Designing a minibinder against a Sphingobium STAS/SEC14 domain protein

The target is a STAS/SEC14 domain-containing protein from Sphingobium, or possibly one domain of it. The binder has 64 residues and three helices.

Target sequence: MKYRIGFDDQRKLVSVSFFEFLDAETGQRYTTELSDGLRARQGRGHYNLLITVGQQDIMPQGTVEAINDLVESEAFRIIRKTAVVSHSALHAMQVKRIGENRLIRPVATEKEAMDWFAGEEGPE

Starting binder: SEELEAELREARRFRRLLVEGRPAAKRYFRGAGDPERKREIIDTLDYLIEVVKDEMEEVRRRMQ

Predicted structure:
């Protein structure tokens, strides 16, 4: 298993865990699966997205492009804040450059992510 | 800025580790032993380096 997506509709939280390297093929499967889950939840309000990365290196450009396409899609509009828990400086650099008009942040810990989700809303 | 300079140094350092074939590169770059995957990773690092350099130039222009 390379990744897991969980939807907690009561907490309005989408949780993603990556366990292995996310090559372009796996990135495409991941973004398609996430997109389908988001489409199924249209009209239920806004969600926060928590992404937890285990041992992770830099993403190949094909994976970055698939993620950019998802972030710009209509399905992703129900996501308000996205926090990426990452221990890789290179991965964090890539994440910082995703989603021009979206609240997407690399964070150091899951606690930091949850605190940010619970905090005051950023610009909309 | 100091953050962008640090990012540029990090990206260049990892690129060097990969190009030189250092054993440490395998901790950071799964598939670095496959020449085609290694080339993909180097290309990605080069793109990222250029993006950071462009951002540094933009910051410099705004400070003038």
């Amino acid at each position: 298993m390379k990744y897991r997506i969980g939807f907690d509709d009561q907490r309005k939280l989408v949780s993603v865990s990556f366990f292995e390297f996310l090559d372009a093929e796996t990135g495409q499967r991941y973004t398609t699966e996430l997109s389908d889950g988001l489409r199924a939840r249209q009209g239920r309000g806004h969600y926060n997205l928590l992404i937890t990365v285990g041992q992770q290196d830099i993403m190949p450009q094909g994976t970055v492009e698939a993620i950019n396409d998802l972030v710009e899609s209509e399905a992703f509009r129900i996501i308000r804040k996205t926090a990426v828990v990452s221990h890789s400086a290179l991965h964090a650099m890539q994440v910082k450059r995703i989603g021009e008009n979206r609240l997407i942040r690399p964070v150091a810990t899951e606690k930091e992510a949850m605190d940010w989700f619970a905090g005051e809303e950023g610009p909309e | 800025s100091e953050e962008l300079e640090a990012e540029l140094r990090e990206a260049r350092r990892f690129r060097r580790l990969l190009v030189e074939g250092r054993p440490a590169a395998k901790r950071y770059f799964r598939g670095a032993g496959d020449p085609e995957r290694k080339r993909e990773i180097i290309d990605t690092l080069d793109y990222l380096i250029e993006v950071v350099k462009d951002e540094m130039e933009e910051v410099r222009r705004r400070m003038q």

The site on the target combines loop residues (Phe21 and Gln56 to Pro60) with helical ones (Gln61, Leu90, Met93, Gln94, Lys96 and Arg97), offering both hydrophobic and charged surfaces. All structures and changes in binding described here are computed, not measured. Mutations are always in the binder, and each mutant is built on, and compared with, the best design so far.

Mutant 1. Binder Glu3 forms a salt bridge with target Lys96, and Val52 grazes target Met93 and Arg97. If we introduce tryptophan in place of both, what we see is looser predicted binding. Trp3 rests against target Glu100, while Trp52 hydrogen-bonds to it and covers Met93 and Arg97. The added bulk may be what shifts the binder, costing Glu7 its bridge to target Arg97 and Phe14 its contact with target Leu90.

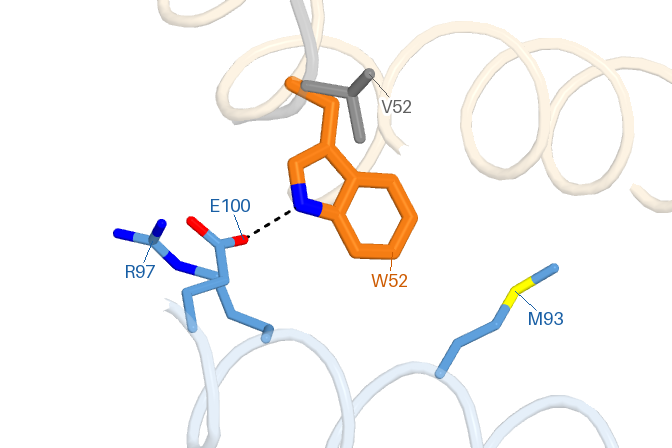
Tryptophan (orange) in place of Val52 (gray, old binder laid onto the new pose), with target Met93, Arg97 and Glu100 (blue). The close-ups each come from a single predicted structure, whose polar contacts are dashed; the text counts only contacts that most of the models share.

Mutant 2. Binder Glu7 lies against target Met93 and pairs with Lys96 and Arg97; Phe29, in a binder loop, touches target Ile58 and Leu90. Per the model, tryptophan in place of Glu7 with lysine in place of Phe29 probably impairs recognition severely. No reliable bound structure emerges. Lost salt bridges or a charge facing hydrophobic surface could each be responsible.

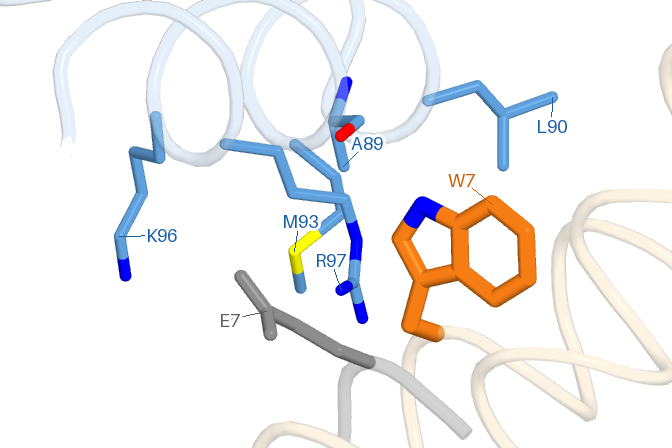
Tryptophan in place of Glu7, with target Met93, Lys96 and Arg97.

Mutant 3. Thr44, in binder helix 3, touches target Ile58 and hydrogen-bonds to the backbone of target Gln61. The mutant with alanine in place of Thr44 is predicted to be affinity-enhancing, and becomes the best design so far. Ala44 fits against target Ile58 and Pro60, while binder Glu10 gains contact with target Met93, and Ile41 with target Phe21. A closer fit seems worth more than the hydrogen bond.

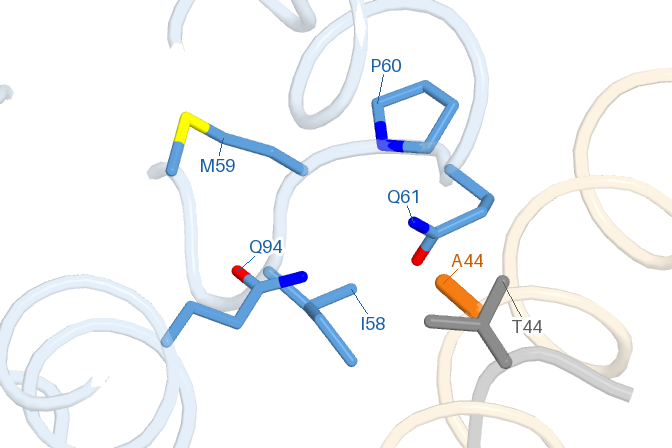
Alanine in place of Thr44, with target Ile58, Pro60 and Gln61.

Mutant 4. We put glutamine in place of Leu4, methionine in place of the salt-bridging Glu7, tyrosine in place of Ala11 and valine in place of Arg37. Leu4 and Ala11 skim target Arg97 and Leu90 respectively, and Arg37 leans on target Phe21. What we see is far looser predicted binding, with no dependable placement. Lost charge pairing or crowding by tyrosine may contribute.

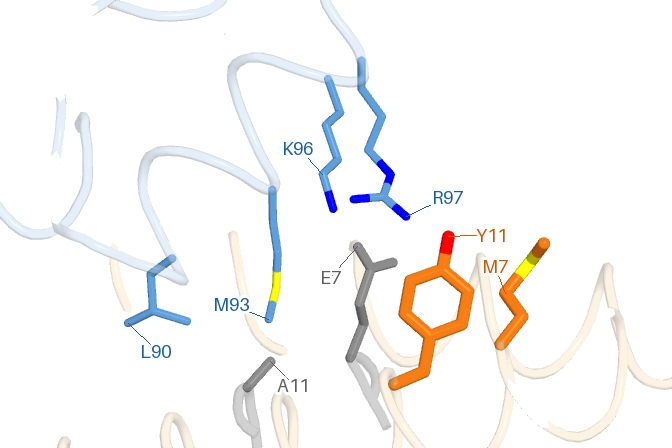
Methionine in place of Glu7 and tyrosine in place of Ala11, laid onto the earlier pose, with target Leu90, Met93, Lys96 and Arg97.

Mutant 5. Tyr28, in binder helix 2, only brushes target Asp57. Per the model, glutamine in place of Tyr28 probably impairs recognition severely, leaving the binder's position uncertain. So slight a contact does not explain this; perhaps the ring supports the binder's own fold.

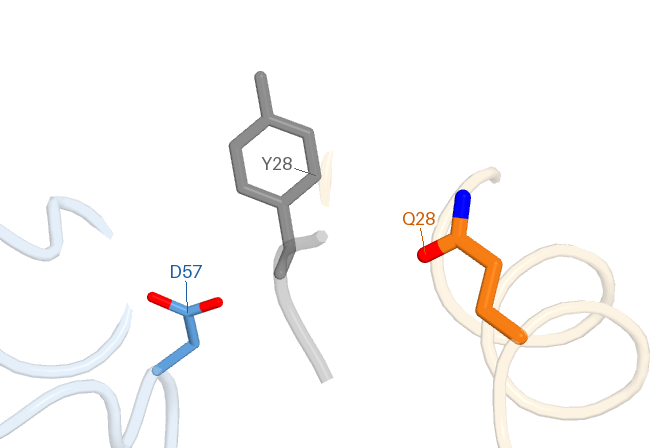
Glutamine in place of Tyr28, laid onto the earlier pose, with target Asp57.

Mutant 6. Here we have isoleucine in place of Glu10, glutamine in place of both Tyr28 and Phe29, and threonine in place of Ile41. Between them, the old residues touch target Phe21, Asp57, Ile58, Leu90 and Met93. The mutant is predicted to be strongly affinity-lowering, and yields no convincing complex. Gln28 is damaging alone, so the other mutations cannot be judged.

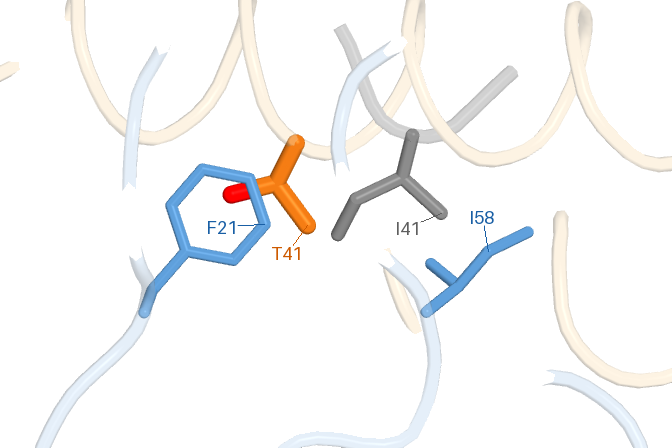
Threonine in place of Ile41, laid onto the earlier pose, with target Phe21 and Ile58.

Mutant 7. Binder Glu7 pairs with target Lys96 and Arg97, and Tyr47 rests on target Gln61. If we introduce phenylalanine in place of Glu7 and glutamine in place of Tyr47, we see far looser predicted binding. The binder finds no clear seat, plausibly because an aromatic ring cannot replace the salt bridges.

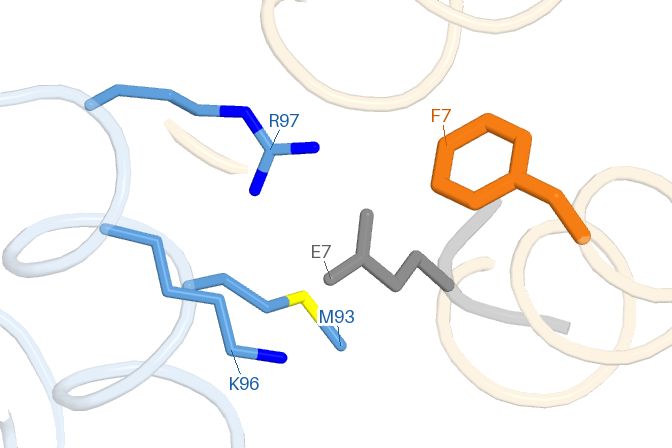
Phenylalanine in place of Glu7, laid onto the earlier pose, with target Met93, Lys96 and Arg97.

Mutant 8. Binder Glu7 and Glu55 both pair with target Arg97. Per the model, leucine in place of Glu7 with glutamine in place of Glu55 probably impairs recognition severely. Leu7 meets target Ala89, the new glutamine hardly reaches Arg97, and binder Phe29 and Ala44 lose target Leu90 and Ile58 respectively. Removing two acids appears to unsettle the hydrophobic contacts too.

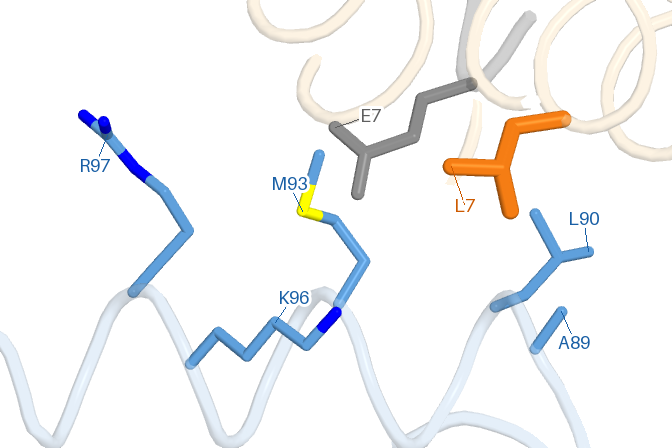
Leucine in place of Glu7, with target Ala89, Met93, Lys96 and Arg97.

Mutant 9. Binder Arg30 now grazes target Phe19, Glu20 and Gln55, while Leu45 sits against target Ile58 and Leu90. The mutant with asparagine in place of Arg30 and tryptophan in place of Leu45 is computed to be strongly affinity-lowering. No trustworthy arrangement results; tryptophan may be too large for this central position.

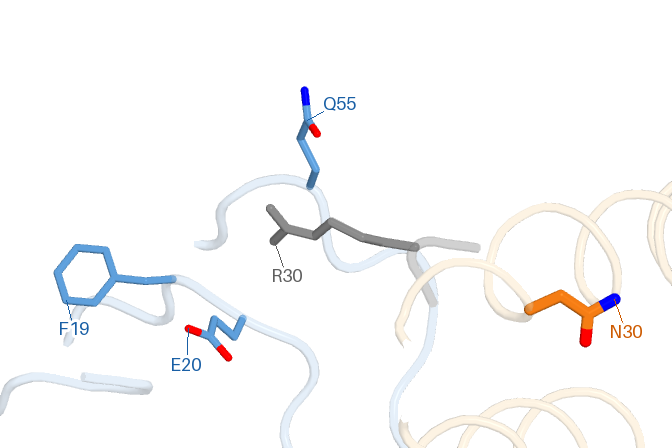
Asparagine in place of Arg30, laid onto the earlier pose, with target Phe19, Glu20 and Gln55.

Mutant 10. In binder helix 3, Ile41 touches target Phe21 and Ile58, and Val52 just reaches target Arg97. If we introduce lysine in place of Ile41 and isoleucine in place of Val52, we see tighter predicted binding, and both are carried forward. Lys41 keeps the hydrophobic contacts, as its long carbon chain allows, and adds a salt bridge to target Asp57. Ile52 meets Arg97 more fully. Either could supply the gain.

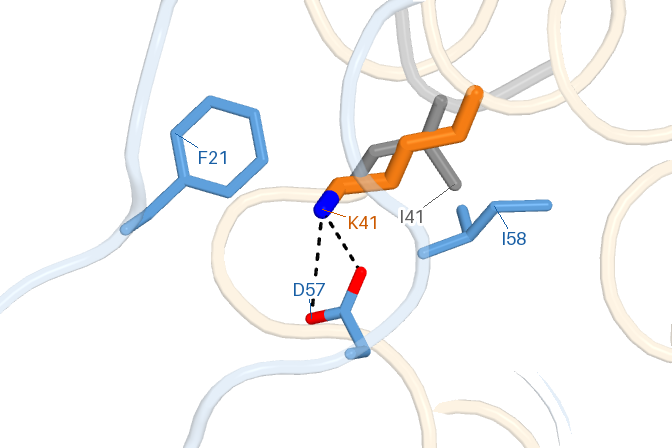
Lysine in place of Ile41, with target Phe21, Asp57 and Ile58.

Mutant 11. Gly31, in the binder loop, has no lasting contact with the target. Per the model, histidine in place of Gly31 probably leaves recognition intact, and it is not kept. His31 reaches target Phe21, but this contact apparently adds little.

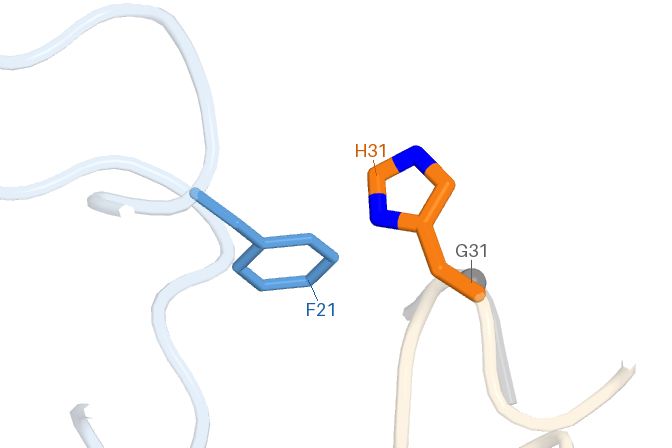
Histidine in place of Gly31, with target Phe21.

Mutant 12. Binder Tyr28 brushes target Asp57, and Tyr47 lies on target Gln61. The mutant with asparagine in place of Tyr28 and glutamine in place of Tyr47 is predicted to be affinity-lowering. Gln47 retains its contact and Asn28 skims target Gln56, but binder Phe29 loses Asp57, and Arg37 approaches the like-charged target Lys2. Losing the ring at 28 is again a suspect, though the penalty is smaller here.

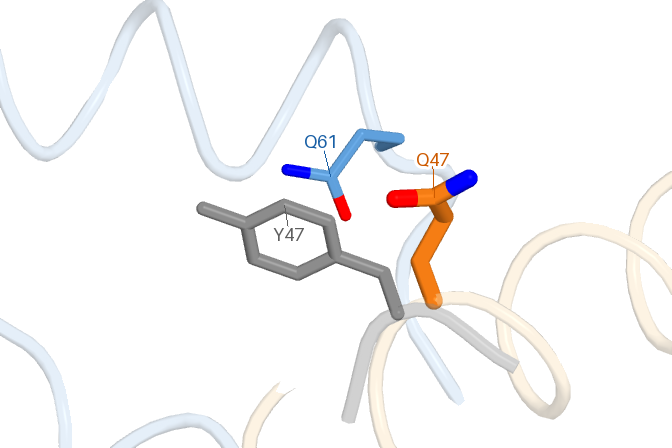
Glutamine in place of Tyr47, with target Gln61.

Mutant 13. We put leucine in place of both Phe14 and Val51, which touch target Leu90 and Arg97 respectively. We also put isoleucine in place of Lys41, the partner of target Asp57, and threonine in place of Ala44, beside target Ile58 and Pro60. What we see is far looser predicted binding. Leu14 keeps its contact, Leu51 loses its own, and the Asp57 bridge disappears. Thr44 regains its hydrogen bond, evidently without compensating.

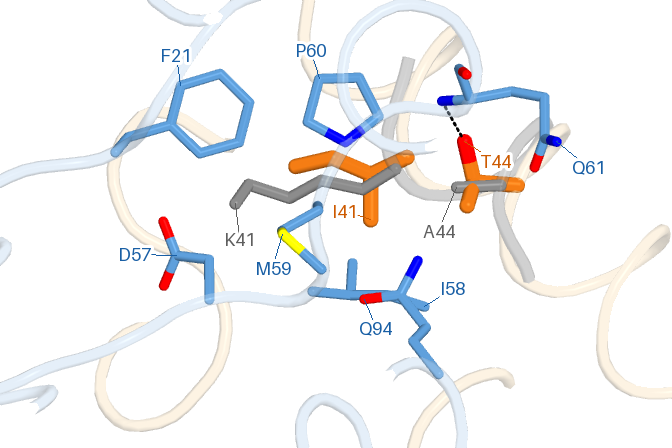
Threonine in place of Ala44 and isoleucine in place of Lys41, with target Phe21, Asp57, Ile58, Pro60 and Gln61.

Mutant 14. We again put leucine in place of Phe14, isoleucine in place of Lys41 and threonine in place of Ala44, now with valine in place of Ile52, which touches target Arg97. Per the model, this probably impairs recognition severely. The bridge to target Asp57 and the contact with Pro60 vanish, and Val52 scarcely reaches Arg97. This is the starting design plus Leu14, so undoing the earlier gains likely explains much of the loss.

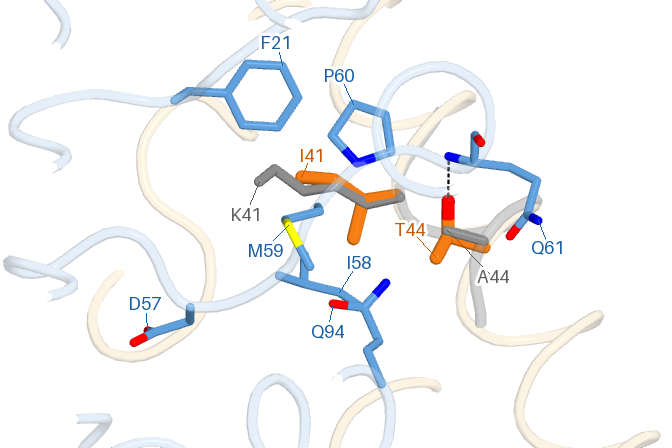
Threonine in place of Ala44 and isoleucine in place of Lys41, with target Phe21 and Asp57 to Gln61.

Mutant 15. Binder Phe14 touches target Leu90, Arg30 makes a backbone hydrogen bond with target Asp57, Gly31 has no steady partner, and Tyr47 rests on target Gln61. With alanine in place of Phe14, isoleucine in place of Arg30, histidine in place of Gly31 and valine in place of Tyr47, the mutant is predicted to be affinity-enhancing. All four are carried forward. Ile30 lies against target Gln55 and Gln56, Ala14 and Val47 keep their partners, and His31 has none. Binder Tyr28 now reaches target Leu90, and Leu48 target Gln94. Smaller side chains may let the helices settle closer, though no single mutation can be credited.

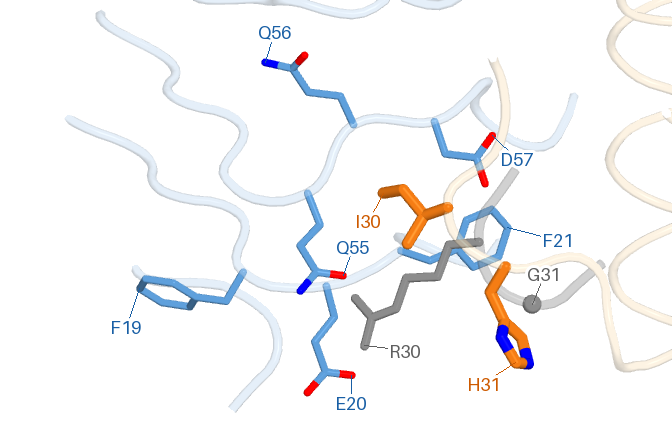
Isoleucine in place of Arg30 and histidine in place of Gly31, with target Phe21, Gln55, Gln56 and Asp57.

Mutant 16. Binder Val51 leans on target Arg97. If we introduce serine in place of Val51, we see steady predicted binding, and valine stays. Ser51 makes only glancing contact, suggesting that this packing matters little.

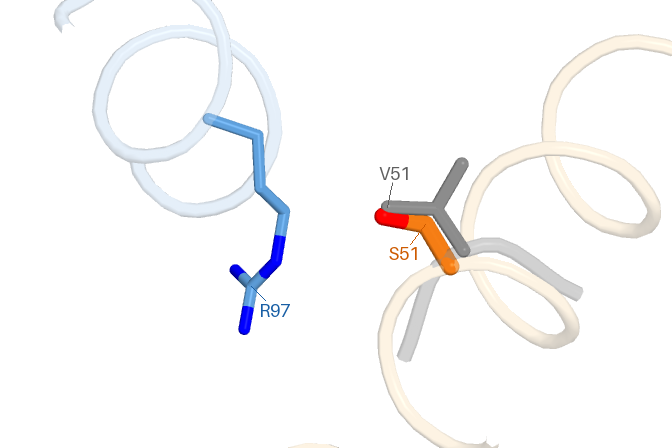
Serine in place of Val51, with target Arg97.

Mutant 17. We put leucine in place of Phe29, histidine in place of Arg37, tyrosine in place of Glu40 and glycine in place of Val47. Glu40 only skims target Phe21 and Pro60; the others cover target Ile58, Leu90, Phe21 and Gln61. Per the model, the set probably impairs recognition. Leu29 and His37 keep their partners, Tyr40 finds none, and Gly47 nearly loses Gln61. Binder Tyr28 and Ile52 lose target Leu90 and Arg97 respectively. Glycine may also destabilize helix 3.

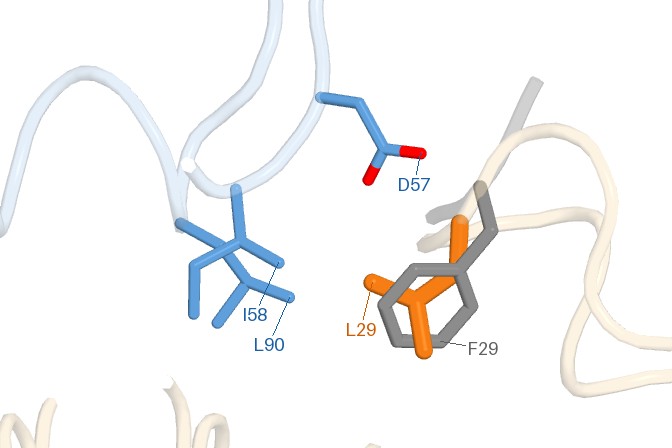
Leucine in place of Phe29, with target Asp57, Ile58 and Leu90.

Mutant 18. Glu2, at the start of binder helix 1, makes no persistent target contact. The mutant with alanine in place of Glu2 is computed to be affinity-preserving, and is not adopted. Ala2 makes none either, which likely explains the result.

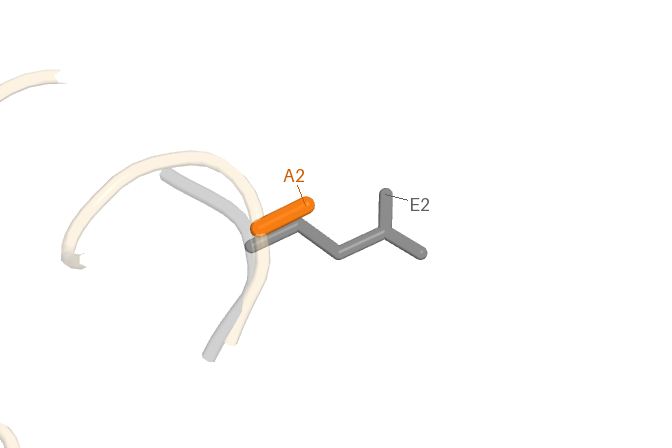
Alanine in place of Glu2, with no target residue near enough to draw.

Mutant 19. Binder Ala24 and Lys38, in helices 2 and 3, lie outside the interface. If we introduce glutamate in place of Ala24 and arginine in place of Lys38, we see steady predicted binding, and neither is kept. Neither engages the target, and binder Ile52 slips off target Arg97 at no evident cost.

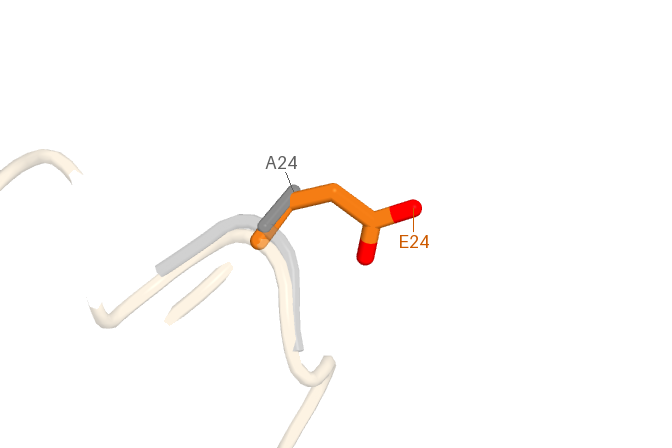
Glutamate in place of Ala24, with no target residue near enough to draw.

The best design overall is mutant 15, carrying Ala14, Ile30, His31, Lys41, Ala44, Val47 and Ile52. It is predicted to bind far better than the start, and its interface is modelled with confidence.

Final binder: SEELEAELREARRARRLLVEGRPAAKRYFIHAGDPERKREKIDALDVLIEVIKDEMEEVRRRMQ

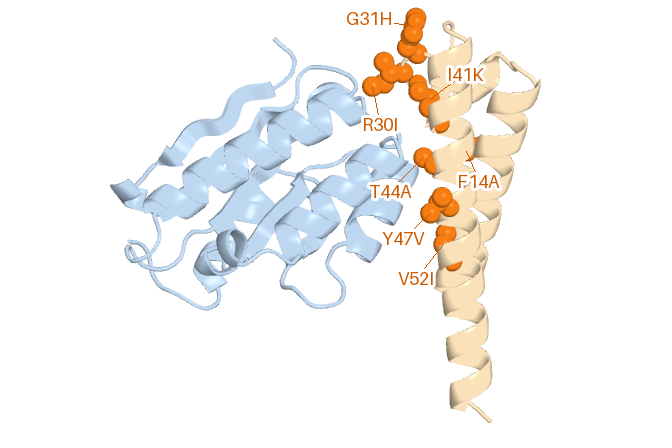
The final complex, with the target pale blue, the binder pale orange and side chains that differ from the start as orange spheres.

The predictions favor a hydrophobic center flanked by complementary charges. Binder Tyr28, Phe29, Leu45 and Leu48 together cover target Ile58, Leu90 and Met93, while a small residue at binder position 44 fits against target Ile58 and Pro60. On one flank, binder Glu7 pairs with target Lys96 and Arg97, and binder Glu55 and Ile52 also meet Arg97. On the other, binder Lys41 both packs against the target and pairs with its Asp57. Compact side chains suffice at binder positions 14 and 47, and positions 2, 24, 31, 38 and 51 each tolerate a substitution.

The predictions argue against a polar amide in place of Tyr28, and against threonine at 44. Every mutant lacking Glu7 fares far worse, although each has other mutations too. With the same caveat, it seems best to avoid tryptophan at binder positions 3, 45 and 52, polar residues at 29, and glycine at 47.